# Varying a nanobody against a DUF302 domain-containing protein

The target, a DUF302 domain-containing protein from Gammaproteobacteria: MKASLKSLSDNIAQANDLFYLNNKSLDTVIGIMDKSLRKQGMQAEAISIDCVPLNKKIVFLLHDAKPDQADIAFGNKAGDINSTRQISLSELTVPVILTFMQEYFT

The starting nanobody, numbered sequentially rather than by an antibody scheme: QLQLVESGGGLVQPGGSLRLSCEASGFNLLVLDLGWYRQAPGKQRELVAFIRYNGDTDYADSVKGRFTISRDNAKNTVYLQMNSLRPEDTAIYYCAADLDIGGLSATYWGKGTPVTVSS

In silico complex, binder last:
């Protein structure tokens, strides 16, 4: 696992723990896609946060060509994308990720 | 938010050339499949040229050998070089992007740029 993917994964896990403390009915599942995108020929890795009760998910994408930023898609279980964002990895801190989860999942 | 803005359309004589540009913003261009579509008056929108995120290209038969799609990753821009233009190339040209990651997908469209080949 690349260092940037591990660092982001660790931040997401911490934000998820904090999110659960105040939203105990909103179970989330974290998925790591560290090989599947590369097998498709995309030089990238991704992490998802699925909020199962709401059928919503957030996907964070890390691409080798832009190693200092993440591209983020906010969508639903049906596969529709509601919105996207770009943000630097240094700004993707636990409080920021928690804010994204609170704004999108609540 | 992912957005597409086309430019470079205009009026040109038969046999002339134009280069269309489509700037993608708000998402990494390297994870997008990008294409040019066109719509002539009274006709359905049709694919002209396509470039996948891995760089593979495809073209409509009517434009092969005359049109070239390319991208400039530093400028987050895809181009359509149109040579040997014919009156039947007259249309509004639209940039489109397909995003498909992590089980999420969407297609985004620009507003279009008109091309007129005078006959």
């Amino acid at each position: 696992m690349k260092a940037s993917l591990k660092s982001l994964s660790d931040n997401i896990a911490q934000a998820n723990d904090l999110f659960y403390l105040n939203n105990k009915s909103l179970d989330t599942v974290i998925g790591i896609m560290d090989k599947s995108l590369r097998k498709q020929g995309m030089q990238a890795e991704a992490i998802s946060i699925d909020c199962v009760p709401l059928n919503k998910k957030i996907v964070f994408l890390l691409h080798d060509a832009k190693p200092d930023q993440a591209d983020i898609a906010f969508g639903n279980k049906a596969g529709d994308i509601n919105s996207t964002r770009q943000i630097s990895l240094s700004e993707l801190t636990v409080p920021v990720i928690l804010t994204f989860m609170q704004e999108y999942f609540t | 938010q992912l957005q597409l803005v086309e430019s470079g359309g205009g009026l040109v004589q038969p046999g002339g050339s134009l280069r269309l540009s489509c700037e993608a913003s708000g998402f990494n261009l390297l994870v997008l499949d990008l294409g040019w579509y066109r719509q002539a008056p009274g006709k359905q929108r049709e694919l002209v040229a396509f470039i996948r995120y891995n760089g593979d290209t495809d073209y409509a038969d009517s434009v092969k050998g005359r049109f070239t799609i390319s991208r400039d990753n530093a400028k987050n821009t895809v181009y359509l070089q149109m040579n040997s233009l014919r009156p039947e190339d007259t249309a509004i040209y639209y940039c489109a992007a397909d995003l498909d990651i992590g089980g999420l997908s969407a297609t985004y469209w620009g507003k279009g740029t008109p091309v007129t080949v005078s006959s």

All structures and outcomes here were predicted computationally, not measured.

## Trial 1: N28→L/L104→W

Binder N28, in CDR1, made a backbone hydrogen bond to target D71, while L104, in CDR3, nestled among target K57, V59, A73, G75, G79 and I81. With these changes, predicted binding fell sharply. No reliable pose emerged; tryptophan may have been too bulky at 104, though either change could be responsible.

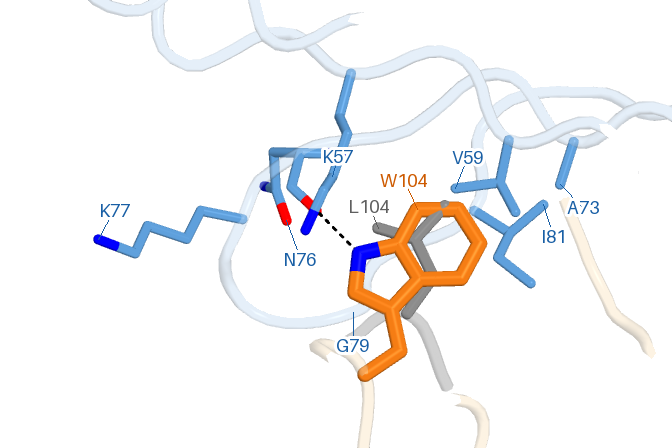
L104→W, with the old side chain gray, the new one orange and target residues, including K57, V59 and I81, blue. In every panel, a dashed line is a polar contact in that particular model; a bond that most other predictions lack is treated as absent in the text.

## Trial 2: N54→H/L99→V

Binder N54, in CDR2, grazed target G41, and L99, in CDR3, rested against target I81. My read on the prediction: probably a loss in affinity. Both contacts persisted, leaving no clear explanation.

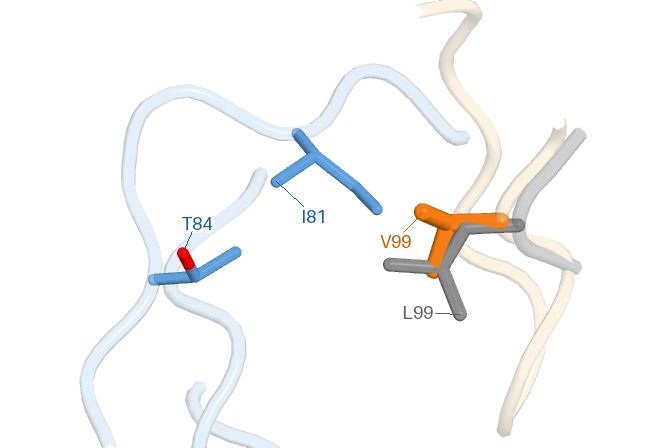
L99→V beside target I81 and T84.

## Trial 3: L104→K/A106→I

Binder L104 and its CDR3 neighbor A106 both leaned on target I81. The variant was a far weaker predicted hit than the current lead, still the starting design. It had no dependable pose, perhaps because lysine brought a charge into a largely nonpolar patch.

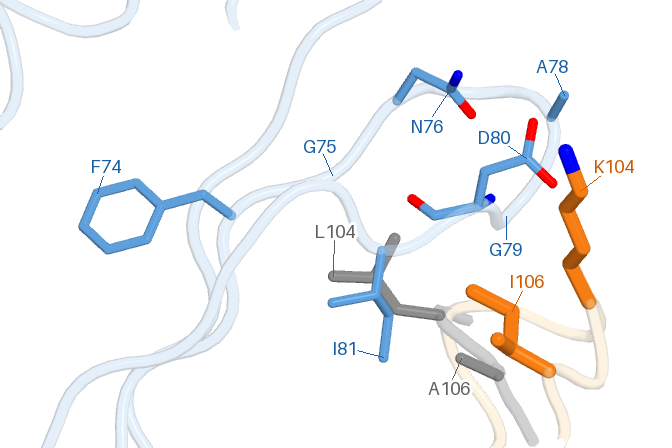
L104→K/A106→I laid onto the earlier pose, near target G75, G79 and I81.

## Trial 4: N28→T/Y53→F

Binder N28 bonded to target D71 through its backbone, while Y53, in CDR2, touched target M42 and hydrogen-bonded to Q40's backbone. Predicted binding went up, and this variant became the current lead.

T28 kept the bond and also settled against D71. F53 gave up its hydrogen bond but lay against target G41 and M42, suggesting that a plain ring sufficed there. Binder F27, L30 and I101 gained contacts too, though I101 left M42. Neither change could be credited alone.

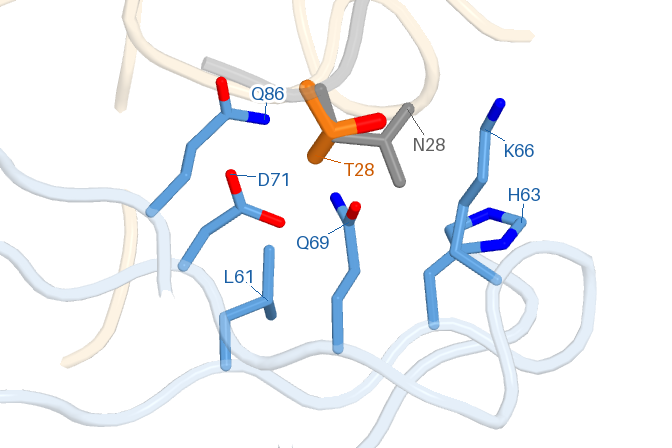
N28→T near target H63, K66 and D71.

## Trial 5: G103→I/A106→G

In the binder's CDR3, G103 skimmed target G79 and A106 touched target I81. The modelled result pointed to a loss in affinity. I103 reached target M33 and made a backbone bond to K57, but G102 lost its own bond to K57, and both G106 and L104 loosened from I81. Poorer coverage of that hydrophobic residue may have outweighed the gains.

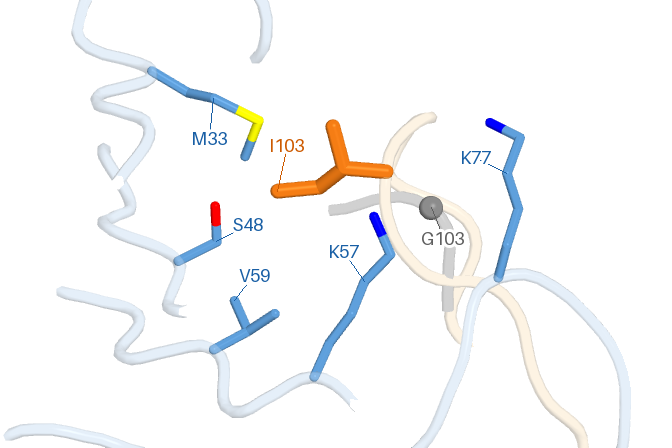
G103→I near target M33, K57 and V59.

## Trial 6: T28→N/G103→I

Binder T28 sat against target D71, and G103 had only a glancing contact with target G79. This was a weaker predicted hit than the current lead. N28 retained just the backbone bond. I103 met target M33 and V59, but binder G102 and L104 lost their hold on K57, hinting that the loop benefited from glycine's flexibility.

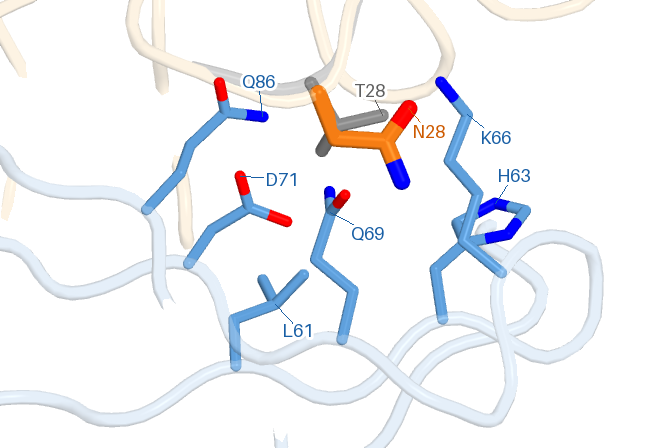
T28→N near target H63, K66 and D71.

## Trial 7: T28→S/Y108→L

Binder T28 contacted target D71, while Y108, in CDR3, brushed target I81 and T84. With both replaced, predicted binding dropped steeply. S28 kept only the backbone bond, L108 found no lasting contact, and binder F27 left target L61. These seemed small losses for such a drop, so the tyrosine may have been supporting the loop's shape.

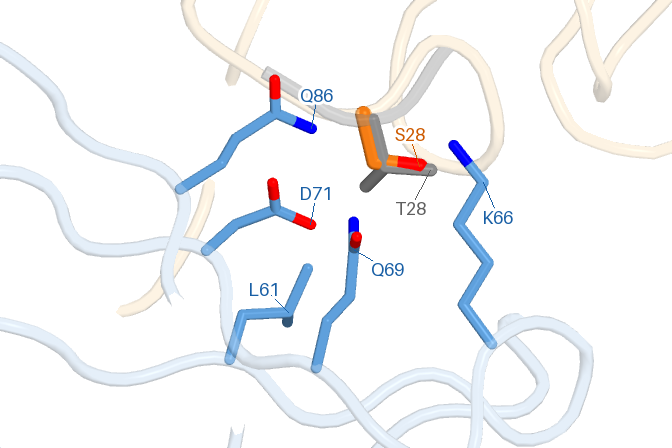
T28→S near target L61, K66 and D71.

## Trial 8: L99→W/I101→Y

In CDR3, binder L99 touched target I81, and I101 lay across target V59 and L61. My read: probably a large loss in predicted affinity. The complex could not be modelled with confidence, plausibly because two large rings crowded strands that had accommodated smaller aliphatic side chains.

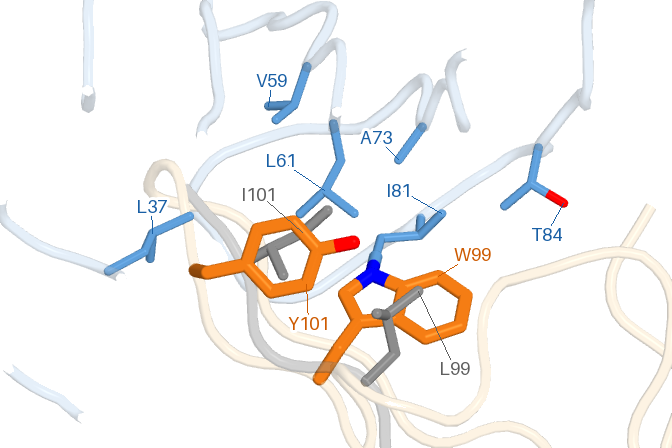
L99→W/I101→Y near target V59, L61 and I81.

## Trial 9: T28→Y/L30→Q

In CDR1, binder T28 rested on target D71, and L30 on target H63 and K66. The pair gave a weaker computed hit than the current lead. Y28 reached target H63, A65 and K66, but Q30 hardly met H63, and binder F27 lost target L61. The ring's new contacts apparently did not repay the lost nonpolar ones.

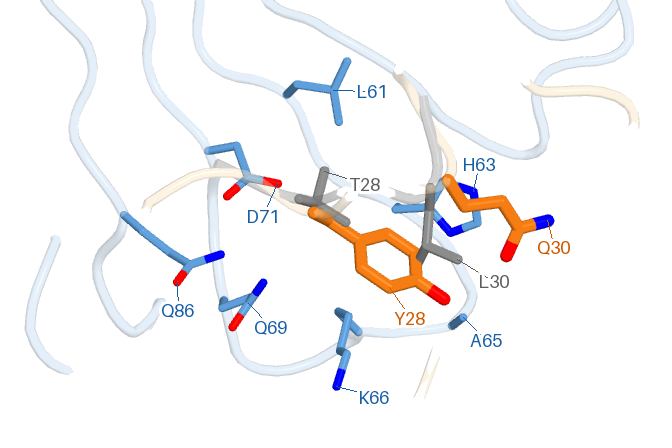
T28→Y/L30→Q near target H63, A65, K66 and D71.

## Trial 10: L30→H/L104→Q

Binder L30 touched target H63 and K66, while L104 covered the patch around target V59, A73 and I81. Predicted binding went down. H30 met target H63 and A65. Q104 hydrogen-bonded to the backbone of target G75 and N76 but left V59, A73 and G79, probably a poor trade, since burying an amide means stripping away its water.

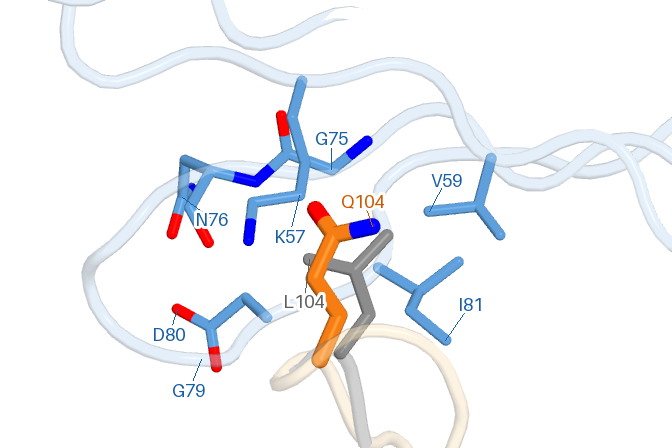
L104→Q near target V59, G75, N76 and I81.

## Trial 11: F27→H/F53→I

Binder F27, in CDR1, lay over target L61, D71, I72 and T84, and F53 covered target G41 and M42. The prediction suggested a heavy loss in affinity. No trustworthy pose remained to inspect, but histidine may have been too polar for its site, or isoleucine a poor substitute for a flat ring.

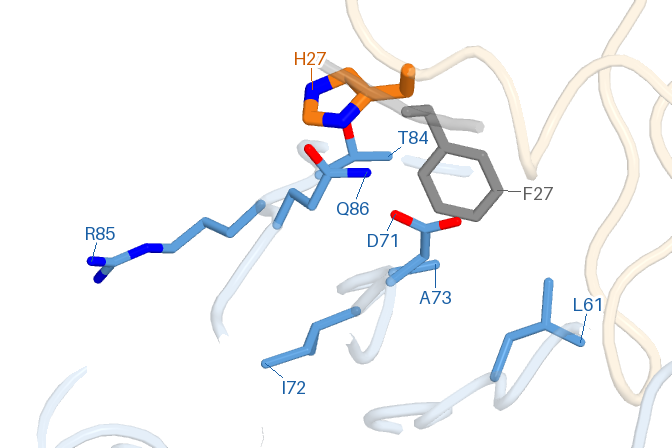
F27→H near target L61, D71, I72 and T84.

## Trial 12: L29→F/A106→W

Binder L29, in CDR1, had no stable target contact, and A106 touched only target I81. This variant was a stronger predicted hit and became the current lead.

The pose shifted, and W106 spread over target K57, V59, G75 and I81, much of the patch L104 had covered. Binder T28 added a hydrogen bond to target D71, while Q1 lost one to target T84. The broad indole ring offered a likely explanation, although F29, still without a stable contact, could have helped indirectly.

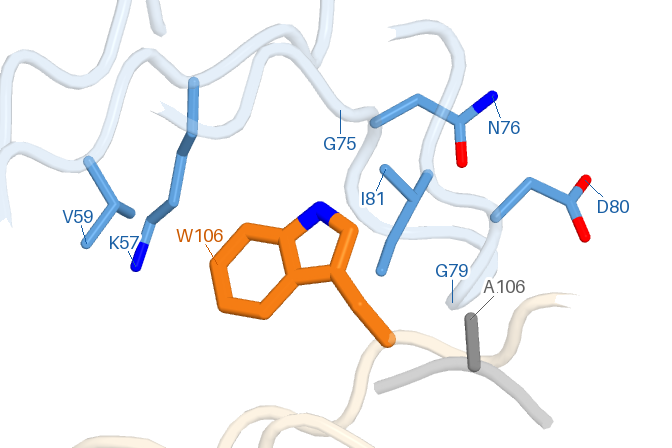
A106→W near target K57, V59, G75 and I81.

## Trial 13: V31→T/D98→L

Binder V31, in CDR1, touched target M42, L61 and H63, while D98, in CDR3, made no lasting contact. Predicted binding rose, making this the current lead. T31 kept M42 and H63, and binder L99 and I101 took over L61. L98 had no steady contact either, so any contribution probably came through the shape of CDR3.

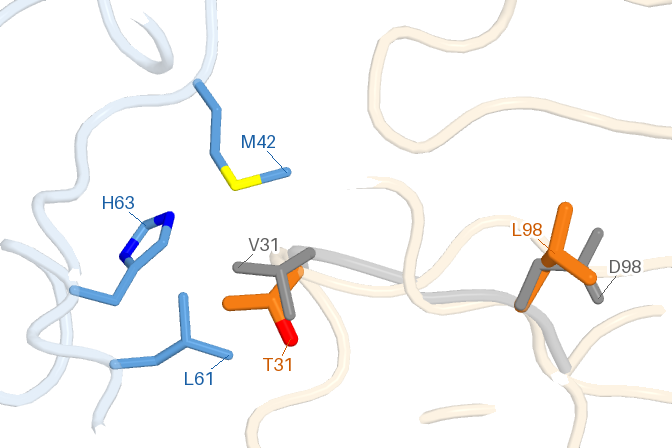
V31→T/D98→L with target M42, L61 and H63.

## Trial 14: F27→Y/T107→E

Binder F27 sat on target L61, D71, A73 and T84, and T107, in CDR3, shared a backbone hydrogen bond with target G79. My read on the model: probably a major loss in affinity. The nanobody docked differently, with Y27 at target Q40, G41 and M42 and E107 lacking a stable partner. Either the added hydroxyl or the new charge could have disfavored the previous pose.

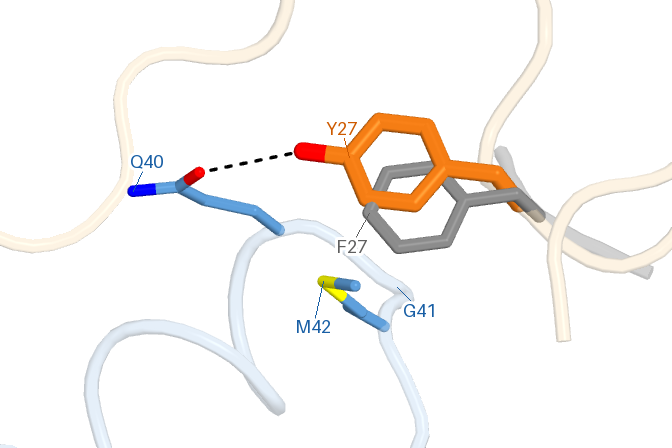
F27→Y near target Q40, G41 and M42, with the old binder laid onto the new pose.

## Trial 15: L30→G/T31→V

Binder L30 and T31 both touched target H63, and T31 also met target M42. The result was a weaker predicted hit than the current lead. G30 lost H63, while V31 reclaimed target L61 as binder L99 and I101 left it. Either the missing leucine or that exchange might explain the decline.

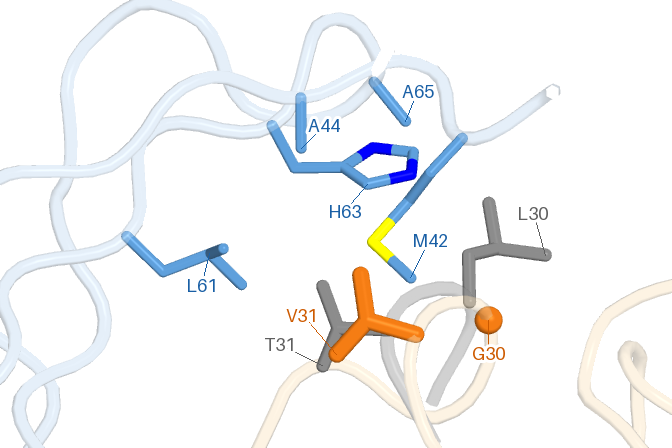
L30→G/T31→V near target M42, L61 and H63.

## Trial 16: T28→S/S105→T

Binder T28 touched target H63 and hydrogen-bonded to D71, while S105, in CDR3, grazed target G79. Predicted binding stayed about flat, and the current lead was kept. S28 lost H63 but preserved the bonding to D71, and T105 remained peripheral. A small hydroxyl side chain seemed sufficient at 28, casting suspicion on Y108→L in trial 7, although the pose had since shifted.

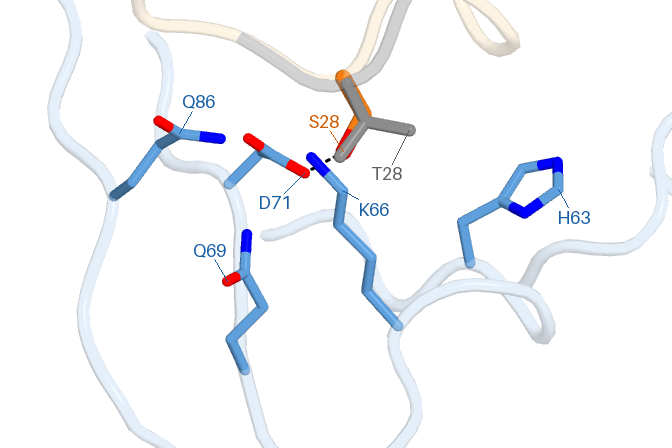
T28→S near target H63 and D71.

## Trial 17: T28→I/W106→Y

Binder T28 offered its hydroxyl to target D71, while W106 covered target K57, V59, A73, G75, G79 and I81 and bonded to N76's backbone. I read the prediction as a probable loss in affinity. I28 touched target H63, K66 and D71 but lacked the hydroxyl's bond, and Y106 kept only G75 and I81. Both losses plausibly mattered.

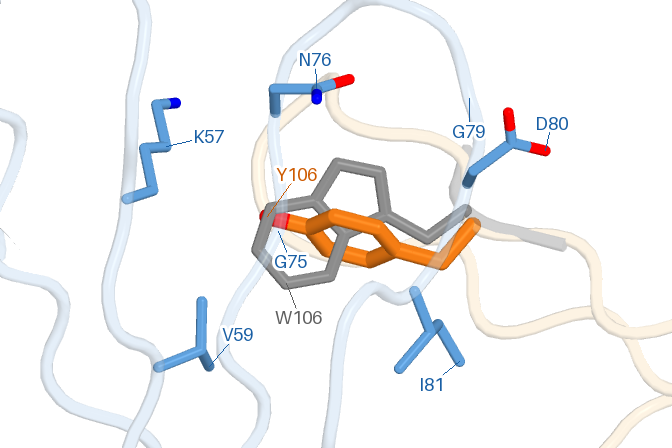
W106→Y near target V59, G75, N76 and I81.

## What this target wants from a binder

The best design came from trial 13, carried N28→T/L29→F/V31→T/Y53→F/D98→L/A106→W, and had a confidently modelled interface.

Its sequence, predicted to bind far better than the start: QLQLVESGGGLVQPGGSLRLSCEASGFTFLTLDLGWYRQAPGKQRELVAFIRFNGDTDYADSVKGRFTISRDNAKNTVYLQMNSLRPEDTAIYYCAALLDIGGLSWTYWGKGTPVTVSS

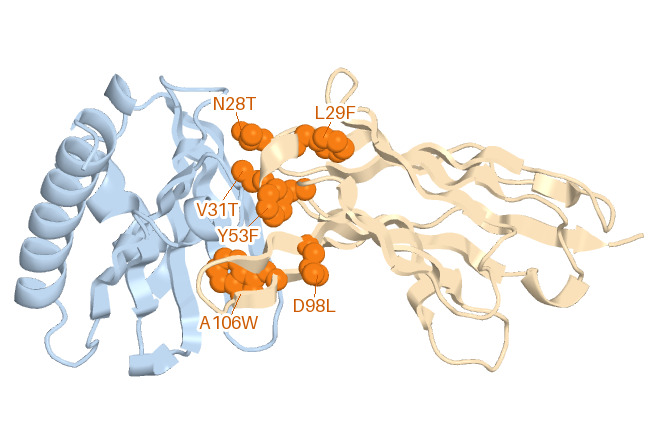
The final complex, with the target pale blue, the binder pale orange and side chains that differ from the start as orange spheres.

The predictions favored nonpolar coverage of the target's strands around V59, L61, A73 and I81. The binder supplied it with tryptophan at 106, phenylalanine at 27 and aliphatic side chains at 99 and 101, flanked by L104 and Y108. Around target M42 and H63, the favored binder residues were F53, L30 and T31. Polar anchors came from a small hydroxyl residue at binder position 28, facing target D71, and from hydrogen bonds linking the binder's N-terminus to target T84 and T107 to target G79.

Because changes came in pairs, individual blame remained uncertain. Still, the predictions disfavored variants with more polar residues at 27, 30 or 104, large rings at 99, 101 or 104, glutamate at 107, or replacements for G103 and Y108. Extra contacts tended not to help when they came at the expense of existing nonpolar ones.